Q: The target is a DUF3168 domain-containing protein from Nitratireductor. The site is largely helical and rich in alanine and glycine, with a few aromatic and charged side chains among them. How does a nanobody grip a surface that offers so little to hold?

The target sequence: MLDAAFELQKAVFGALAADVALTGALGGAKLYDLAPARTAYPYVMFGPASAHDWSTDTEEGSEHFFTVNVWSNGKGRREALQLMDRIDTVLKGSSLPVAGHQLVNLRREGSEIRFDEDLIAYHGLMRFRAVIEPV

The starting nanobody, numbered sequentially like the target: QVQLQESGGGLVQAGGSLRLSCAASGSTSNIFLMGWYRQAPGKEREQVAGIVDGGISGYADSVKGRFTISRDNDTVYLQMNSLKPEDTAVYYCAAISSFIRSSDNPVDYWGQGTQVTVSS

A model of the two together, with the target as the first chain:
């Protein structure tokens, strides 16, 4: 279960980091677990993740939740929305190789965008659910 | 810690082909993603292609269908076909050593670059 969570995060990050449209819009591989202090907008950050046993009587498995967070100081929502749309396209369209495991299902379960008045930036939050089985 | 060495650049006629290679040396067991950037005179450096260990690859729209990135362990290749004068640039190999990044730099390591010149 914990090794599946690690390999899933690695696979998700890899798919996003290899996508030239996304990294071009970010100005590099600005994808973080915890963004460095004073990181320039825009950037993407992994949010909280959890993993749960999802075994059946006949198959071992785990259920994983994670978030992807877009931060943008553009003049309106457009930059954040474009980044979120690209992330969704990459993860929906990718057959993610989760090493040593089989990714049974990956689904975006929700998204929202808010303006953060303290940071004077848009925050796009995307929630994902994955089901993973050992091979 | 990681050193990147490009080769294969040169002068070629429009419509021609070149194959770039980049060999990584040093502490390479942690190299997560390798790729190619390019910088034309007077322009900003832009990503051309990237590839992770495990085979996922991506391309800039301007080169999709003409360029192919591939990776064999710590060596990455860029096969460039149907070259255009607009492809003239210094091509840089790049690497990211960890998917848990602590820097706002575009990548963790750069090569020295190799010149590609496409004449019309």
């Amino acid at each position: 279960m914990l090794d599946a969570a690690f390999e899933l995060q690695k696979a998700v990050f890899g798919a996003l980091a290899a996508d030239v449209a996304l990294t071009g819009a970010l100005g590099g591989a600005k994808l973080y677990d915890l963004a460095p202090a004073r990181t320039a907008y825009p950037y993407v950050m992994f949010g909280p993740a959890s993993a749960h046993d999802w075994s059946t009587d006949t198959e071992e498995g785990s259920e994983h939740f994670f978030t992807v967070n877009v931060w943008s100081n553009g003049k309106g929502r457009r930059e954040a929305l474009q980044l979120m749309d690209r992330i969704d396209t990459v993860l929906k369209g990718s057959s993610l190789p989760v090493a040593g495991h089989q990714l049974v299902n990956l689904r975006r379960e929700g998204s929202e965008i808010r303006f953060d008045e303290d940071l004077i930036a848009y925050h796009g939050l995307m929630r994902f659910r994955a089901v993973i089985e050992p091979v | 810690q990681v050193q990147l060495q490009e080769s294969g650049g040169g002068l070629v006629q429009a419509g021609g082909s070149l194959r770039l290679s980049c060999a990584a040396s040093g502490s390479t067991s942690n190299i997560f993603l390798m790729g190619w950037y390019r910088q034309a005179p007077g322009k900003e450096r832009e990503q051309v292609a990237g590839i992770v260990d495990g085979g996922i690859s991506g391309y800039a729209d301007s080169v999709k269908g003409r360029f192919t990135i591939s990776r064999d362990n710590d060596t990455v290749y860029l096969q460039m076909n149907s070259l255009k004068p607009e492809d003239t640039a210094v091509y840089y190999c790049a690497a990211i050593s960890s998917f848990i990044r602590s820097s706002d730099n575009p990548v963790d390591y750069w090569g020295q670059g190799t010149q590609v010149t496409v004449s019309s």

A: The structures here are computed, and each outcome reflects a prediction about the interface, with no affinity measured. At the start, binder Phe32 and Phe99 lie against the target helix around Lys10 and Phe13, while CDR3 hydrogen-bonds to the target loop at Ala29 and Tyr32. Each round mutates the parent, the best design so far, and is compared with it.

Q: What does Ser98Ile do in CDR3?

A: The variant is expected to be a much weaker binder. The serine makes no lasting contact with the target, yet isoleucine leaves no reliably modelled complex. A branched side chain may disturb the loop's shape.

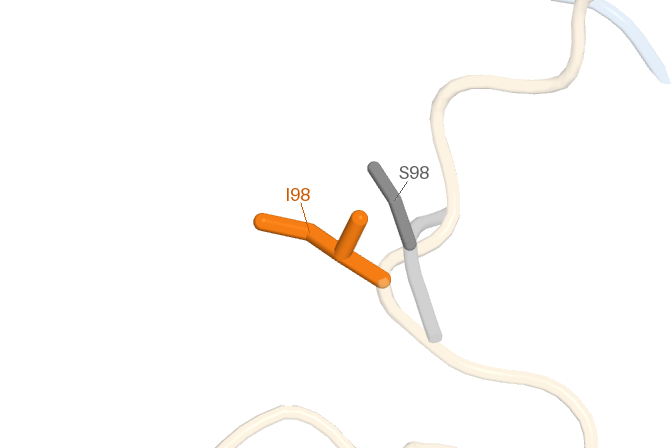
Ser98Ile, with no target residue near enough to draw; close-ups show the old side chain gray, the new one orange and target residues blue. Here and below, any dashes link polar atoms that lie close in one sampled model; only those that persist from model to model count as bonds in the text.

Q: And Ser57Leu, in CDR2?

A: A far weaker binder is expected. The serine only grazes target Ala18, and with leucine the nanobody cannot be placed with confidence. Perhaps the larger side chain does not fit beside the helix.

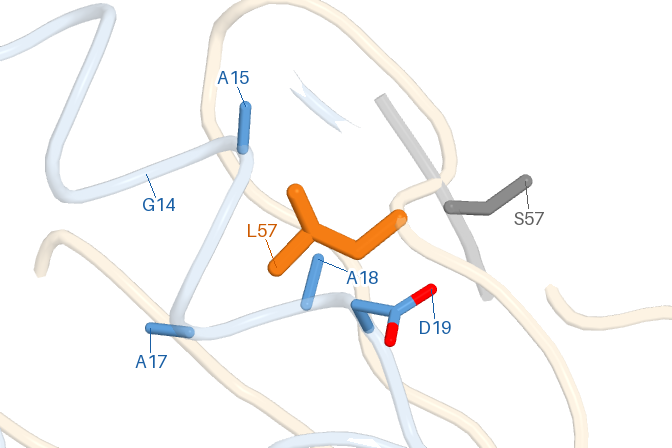
Ser57Leu laid onto the parent's pose, with target Gly14, Ala15, Ala17, Ala18 and Asp19.

Q: What about Phe32Thr in CDR1?

A: This is expected to be a much weaker binder. The ring covers target Lys10, Phe13 and Gly14, and no dependable pose emerges without it. Glycine leaves a helix surface open to a flat ring, and threonine is probably too small to cover it.

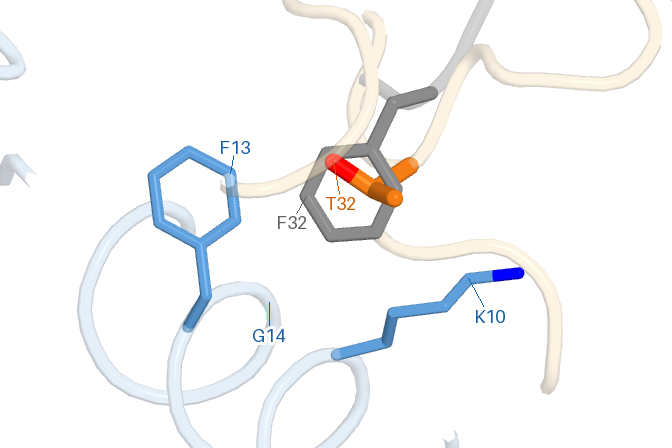
Phe32Thr beside target Lys10, Phe13 and Gly14.

Q: How do Gly50Leu and Tyr59Lys fare together in CDR2?

A: They are expected to make a weaker binder. Leu50 rests on target Ala18, which the glycine only brushed, and Lys59 stays as marginal to target Val20 as the tyrosine was. Elsewhere, binder Pro106 loses its backbone hydrogen bond to target Ala29. That may outweigh the new packing, though neither mutation can be singled out.

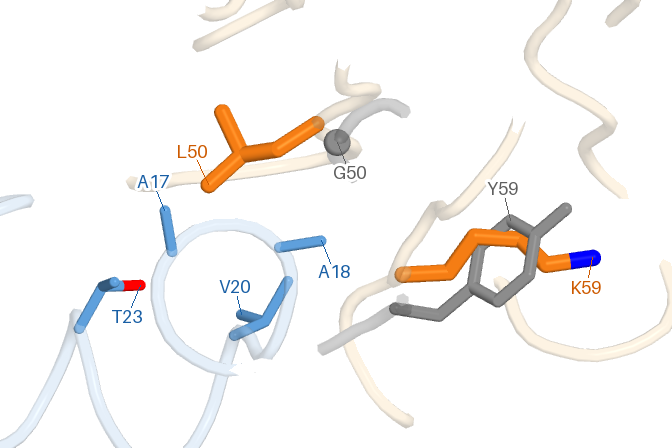
Gly50Leu and Tyr59Lys with target Ala17, Ala18, Val20 and Thr23.

Q: And Tyr59Trp alone?

A: It is expected to be a weaker binder than the parent. Either ring just skims target Val20, so the contacts do not explain the difference.

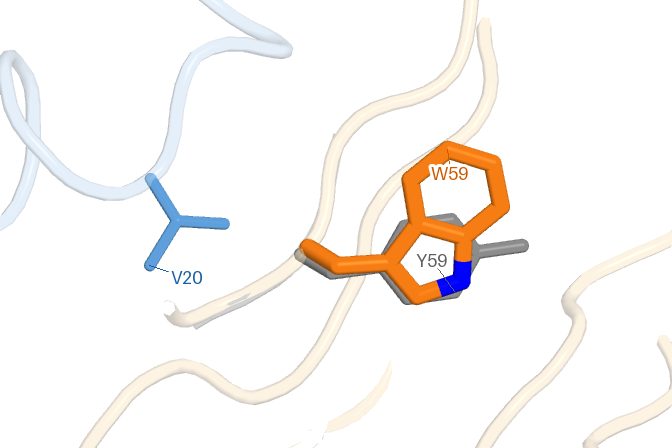
Tyr59Trp near target Val20.

Q: What comes of Gly58Arg in CDR2 with Phe99Ile in CDR3?

A: The pair is expected to give a far weaker binder. Gly58 lightly touches target Ala18 and Val20, while Phe99 lies across target Phe6, Gln9, Lys10 and Phe13. The variant has no trustworthy pose, which could reflect the added bulk, the missing ring or both.

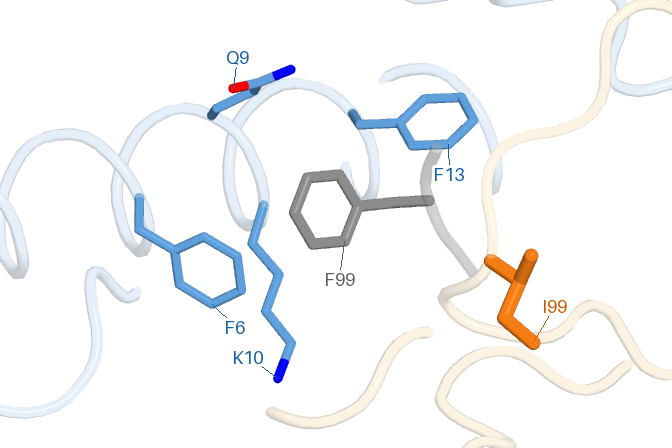
Phe99Ile laid onto the parent's pose, with target Phe6, Gln9, Lys10 and Phe13.

Q: What about Ile100Leu with Asn105Asp, both in CDR3?

A: This design is expected to be a stronger binder, and it becomes the parent. Leu100 settles against target Asp33, which isoleucine hardly reached, while neither residue at binder position 105 holds a target contact. Moving the branch further from the backbone may improve the fit at 100, but this round cannot separate the two mutations.

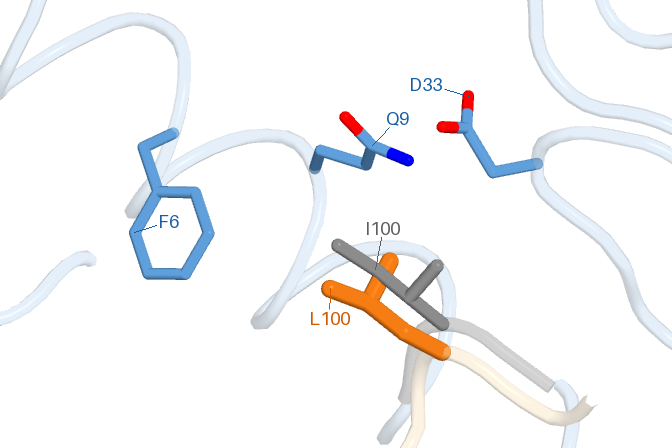
Ile100Leu with target Phe6, Gln9 and Asp33.

Q: How does Ser98Ile do on this parent?

A: Again a much weaker binder is expected. The serine still has no stable target contact, and the isoleucine variant again lacks a credible pose, suggesting an effect within the nanobody.

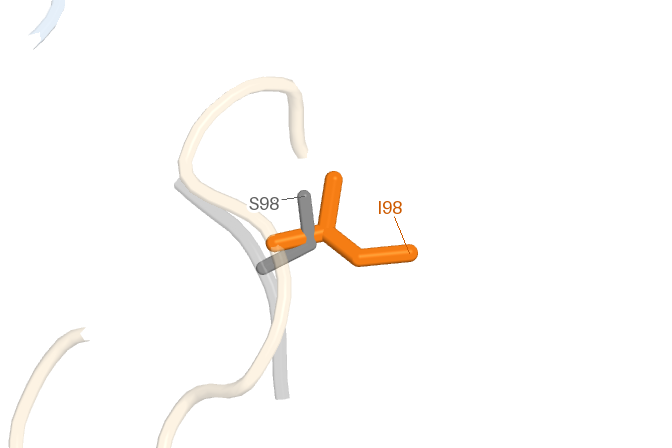
Ser98Ile, with no target residue close enough to show.

Q: And Gly58Tyr combined with Pro106Ala in CDR3?

A: The result is expected to be a far weaker binder. In the parent, Gly58 skirts target Ala18 and Val20, and Pro106 bonds backbone to backbone with target Ala29. The variant cannot be positioned reliably. Alanine could form the same bond but lacks proline's rigidity, and tyrosine may crowd CDR2, so either could contribute.

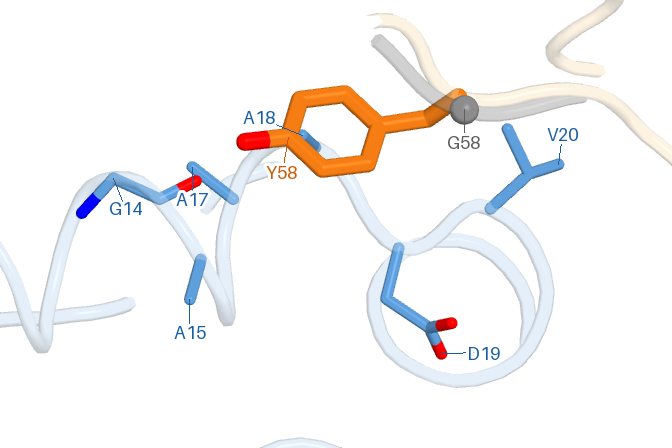
Gly58Tyr laid onto the parent's pose, near target residues including Ala18, Asp19 and Val20.

Q: What does Asp104Ala do in CDR3?

A: It is expected to produce a stronger binder and is carried forward. Alanine keeps the aspartate's contact with target Thr39, and binder Arg101 now also leans on target Phe13. Partly burying a carboxylate costs it water, so a methyl group may make this contact more cheaply.

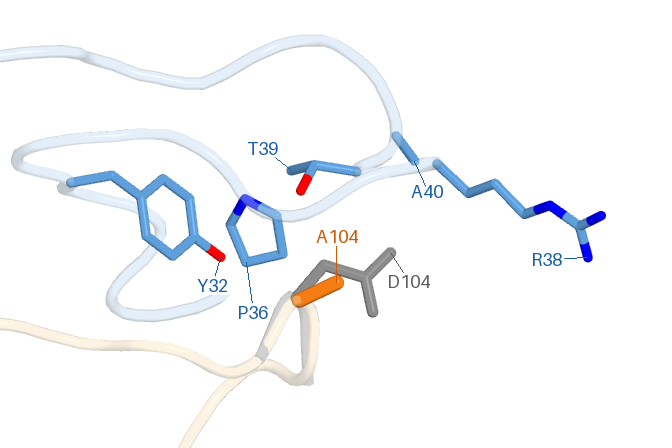
Asp104Ala with target Tyr32, Pro36, Arg38, Thr39 and Ala40.

Q: What about Gly58Lys by itself?

A: That is expected to be a much weaker binder. Lysine lies against target Ala18 and Asp19, where glycine made only glancing contact with Ala18 and Val20, but binder Ile56 comes away from target Ala15. The new side chain may shift CDR2 out of place.

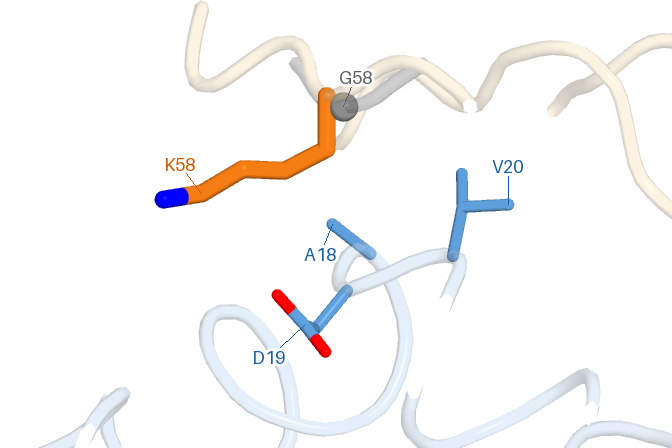
Gly58Lys with target Ala18, Asp19 and Val20.

Q: And Ser98Ile, now that the binder has Ala104?

A: Here too, the variant is expected to be a far weaker binder. Serine now grazes target Phe13, whereas isoleucine holds no contact. Binder Arg101 leaves target Phe13, Ala104 leaves target Thr39, and Pro106 loses its bond to target Ala29. Losses spread along CDR3 support the idea that this serine helps shape the loop.

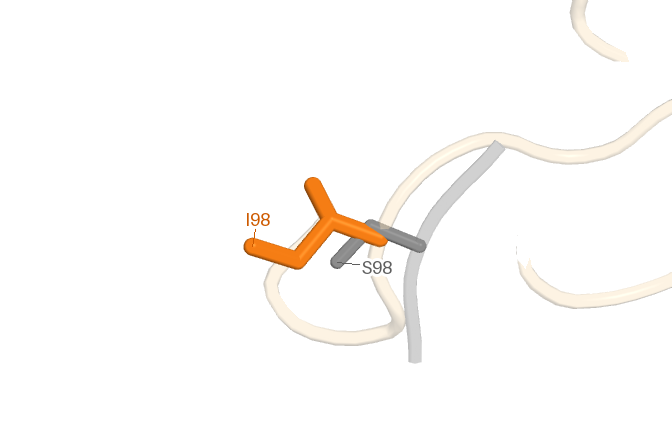
Ser98Ile, with no target residue in drawing range.

Q: How does Ser57Thr fare with Phe99Pro?

A: A much weaker binder is expected from the pair. Threonine brushes target Ala18 just as serine does. Proline keeps the phenylalanine's contacts with target Lys10 and Phe13 but loses Phe6 and Gln9. The smaller footprint is a plausible cause, although the threonine's share is unknown.

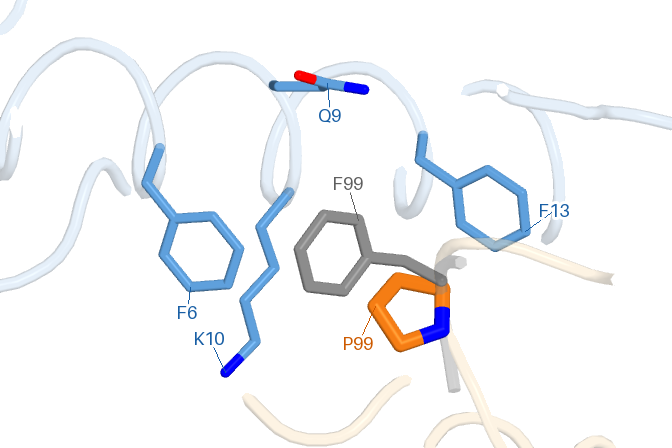
Phe99Pro with target Phe6, Gln9, Lys10 and Phe13.

Q: What happens with Phe32Met?

A: It is expected to be a far weaker binder. Methionine retains target Phe13 but gives up Lys10 and Gly14, and binder Ala104 loses target Thr39. Taken with the threonine result, this suggests that the position needs the breadth of a ring as well as hydrophobicity.

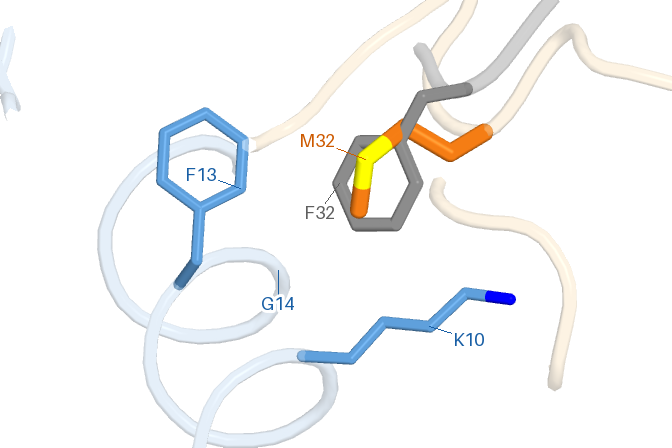
Phe32Met with target Lys10, Phe13 and Gly14.

Q: And Gly58Arg on its own?

A: The expectation is a much weaker binder. In place of glycine's faint contacts, arginine presses on target Ala18 and Asp19 and hydrogen-bonds to target Ser94, while binder Ile96 gains target Phe13. These gains do not explain the outcome. Glycine may allow a backbone shape or close approach that arginine does not.

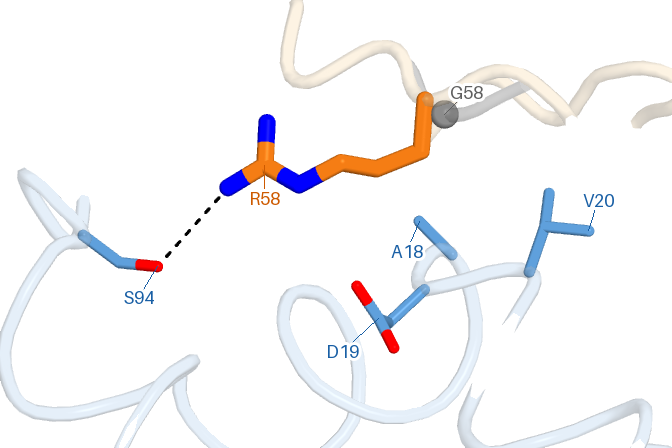
Gly58Arg with target Ala18, Asp19, Val20 and Ser94.

Q: What about Arg101Leu in CDR3?

A: This mutation is expected to make a far weaker binder. Arginine rests against target Phe13 and Tyr32 and donates a hydrogen bond to the backbone of target Ala29. With leucine, no convincing complex is predicted, probably because it has neither the reach nor a side-chain donor.

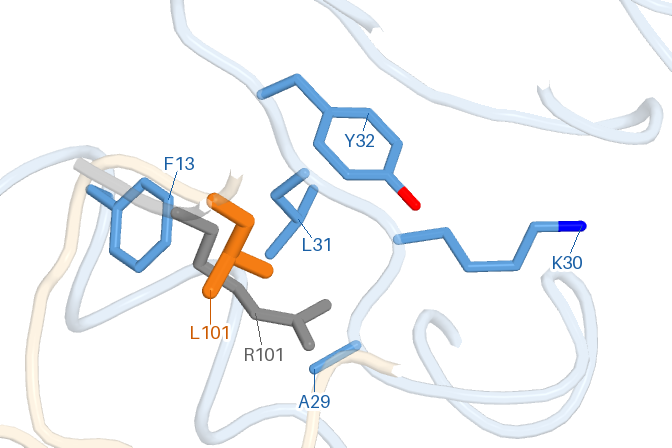
Arg101Leu with target Phe13, Ala29, Lys30, Leu31 and Tyr32.

Q: How does Gly58Ile do?

A: It is expected to be a much weaker binder. Glycine's light touch on target Ala18 and Val20 gives way to an uncertain pose. Since an uncharged side chain fares like lysine and arginine, size or backbone geometry seems a likelier problem than charge.

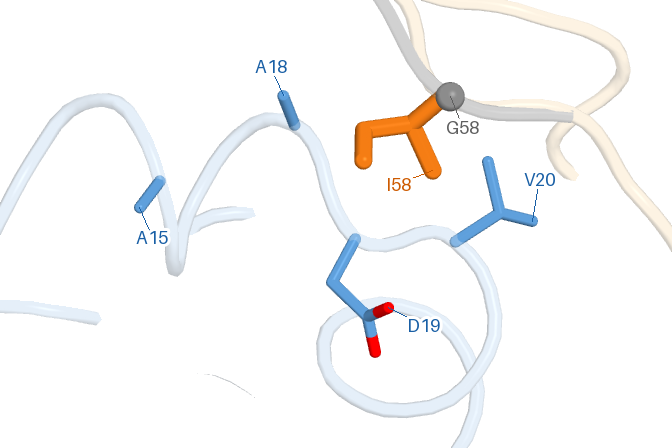
Gly58Ile laid onto the parent's pose, with target Ala15, Ala18, Asp19 and Val20.

Q: And Val52Thr in CDR2?

A: The variant is expected to be a stronger binder, so the mutation is kept. Threonine, similar to valine in shape, still sits on target Gly14. Binder Asp53 gains a salt bridge with target Lys10, while binder Arg101 loses target Phe13. The hydroxyl may help orient the neighbouring aspartate without sacrificing the fit against the helix.

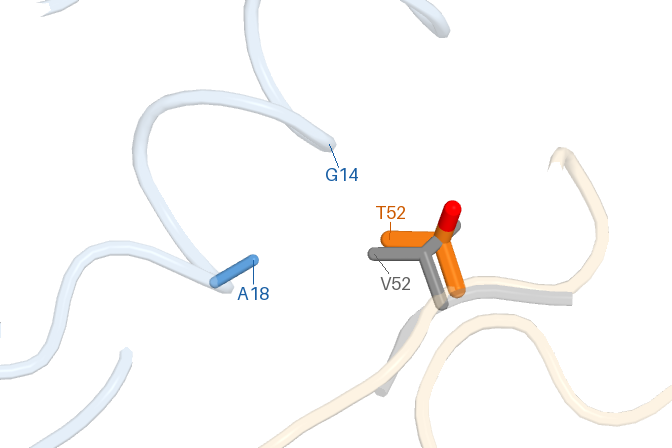
Val52Thr with target Gly14 and Ala18.

Q: Which design comes out best overall?

A: The one carrying Val52Thr, Ile100Leu, Asp104Ala and Asn105Asp. It is expected to be a much stronger binder than the starting nanobody, and its interface is predicted with confidence.

Its sequence: QVQLQESGGGLVQAGGSLRLSCAASGSTSNIFLMGWYRQAPGKEREQVAGITDGGISGYADSVKGRFTISRDNDTVYLQMNSLKPEDTAVYYCAAISSFLRSSADPVDYWGQGTQVTVSS

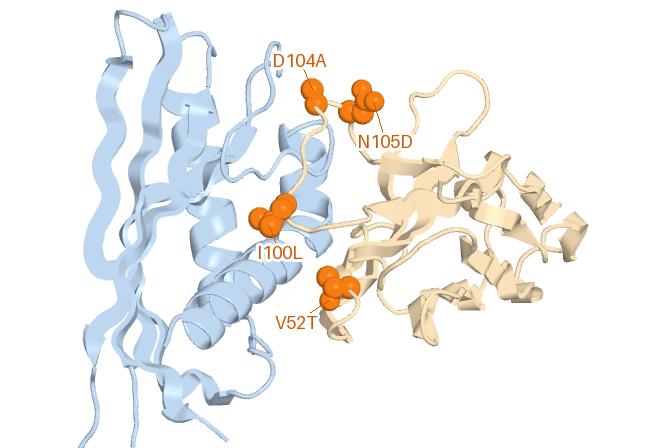
The whole final complex, with the target pale blue, the binder pale orange and side chains that differ from the start as orange spheres.

Q: So what does this target want from a binder?

A: The predictions favor aromatic rings at binder positions 32 and 99, covering the target helix around Lys10 and Phe13. They also favor arginine at 101, which reaches target Ala29 and Tyr32 alongside backbone hydrogen bonds from binder Ser103 and Pro106. Around that core they prefer compact Thr52 on target Gly14, with binder Asp53 pairing with target Lys10, and small, neutral Ala104 on target Thr39. Binder Leu100 and Asp105 are supported only as a pair. Binder Leu33, Gln47 and Ile56 also contact the target, but no alternatives to them are compared.

On the binder, the predictions argue for keeping Gly58, Ser57 and Ser98 small, retaining Tyr59, and avoiding the loss of either central phenylalanine ring. Position 58 shows that a larger side chain can add contacts and still give a design that is expected to be a weaker binder.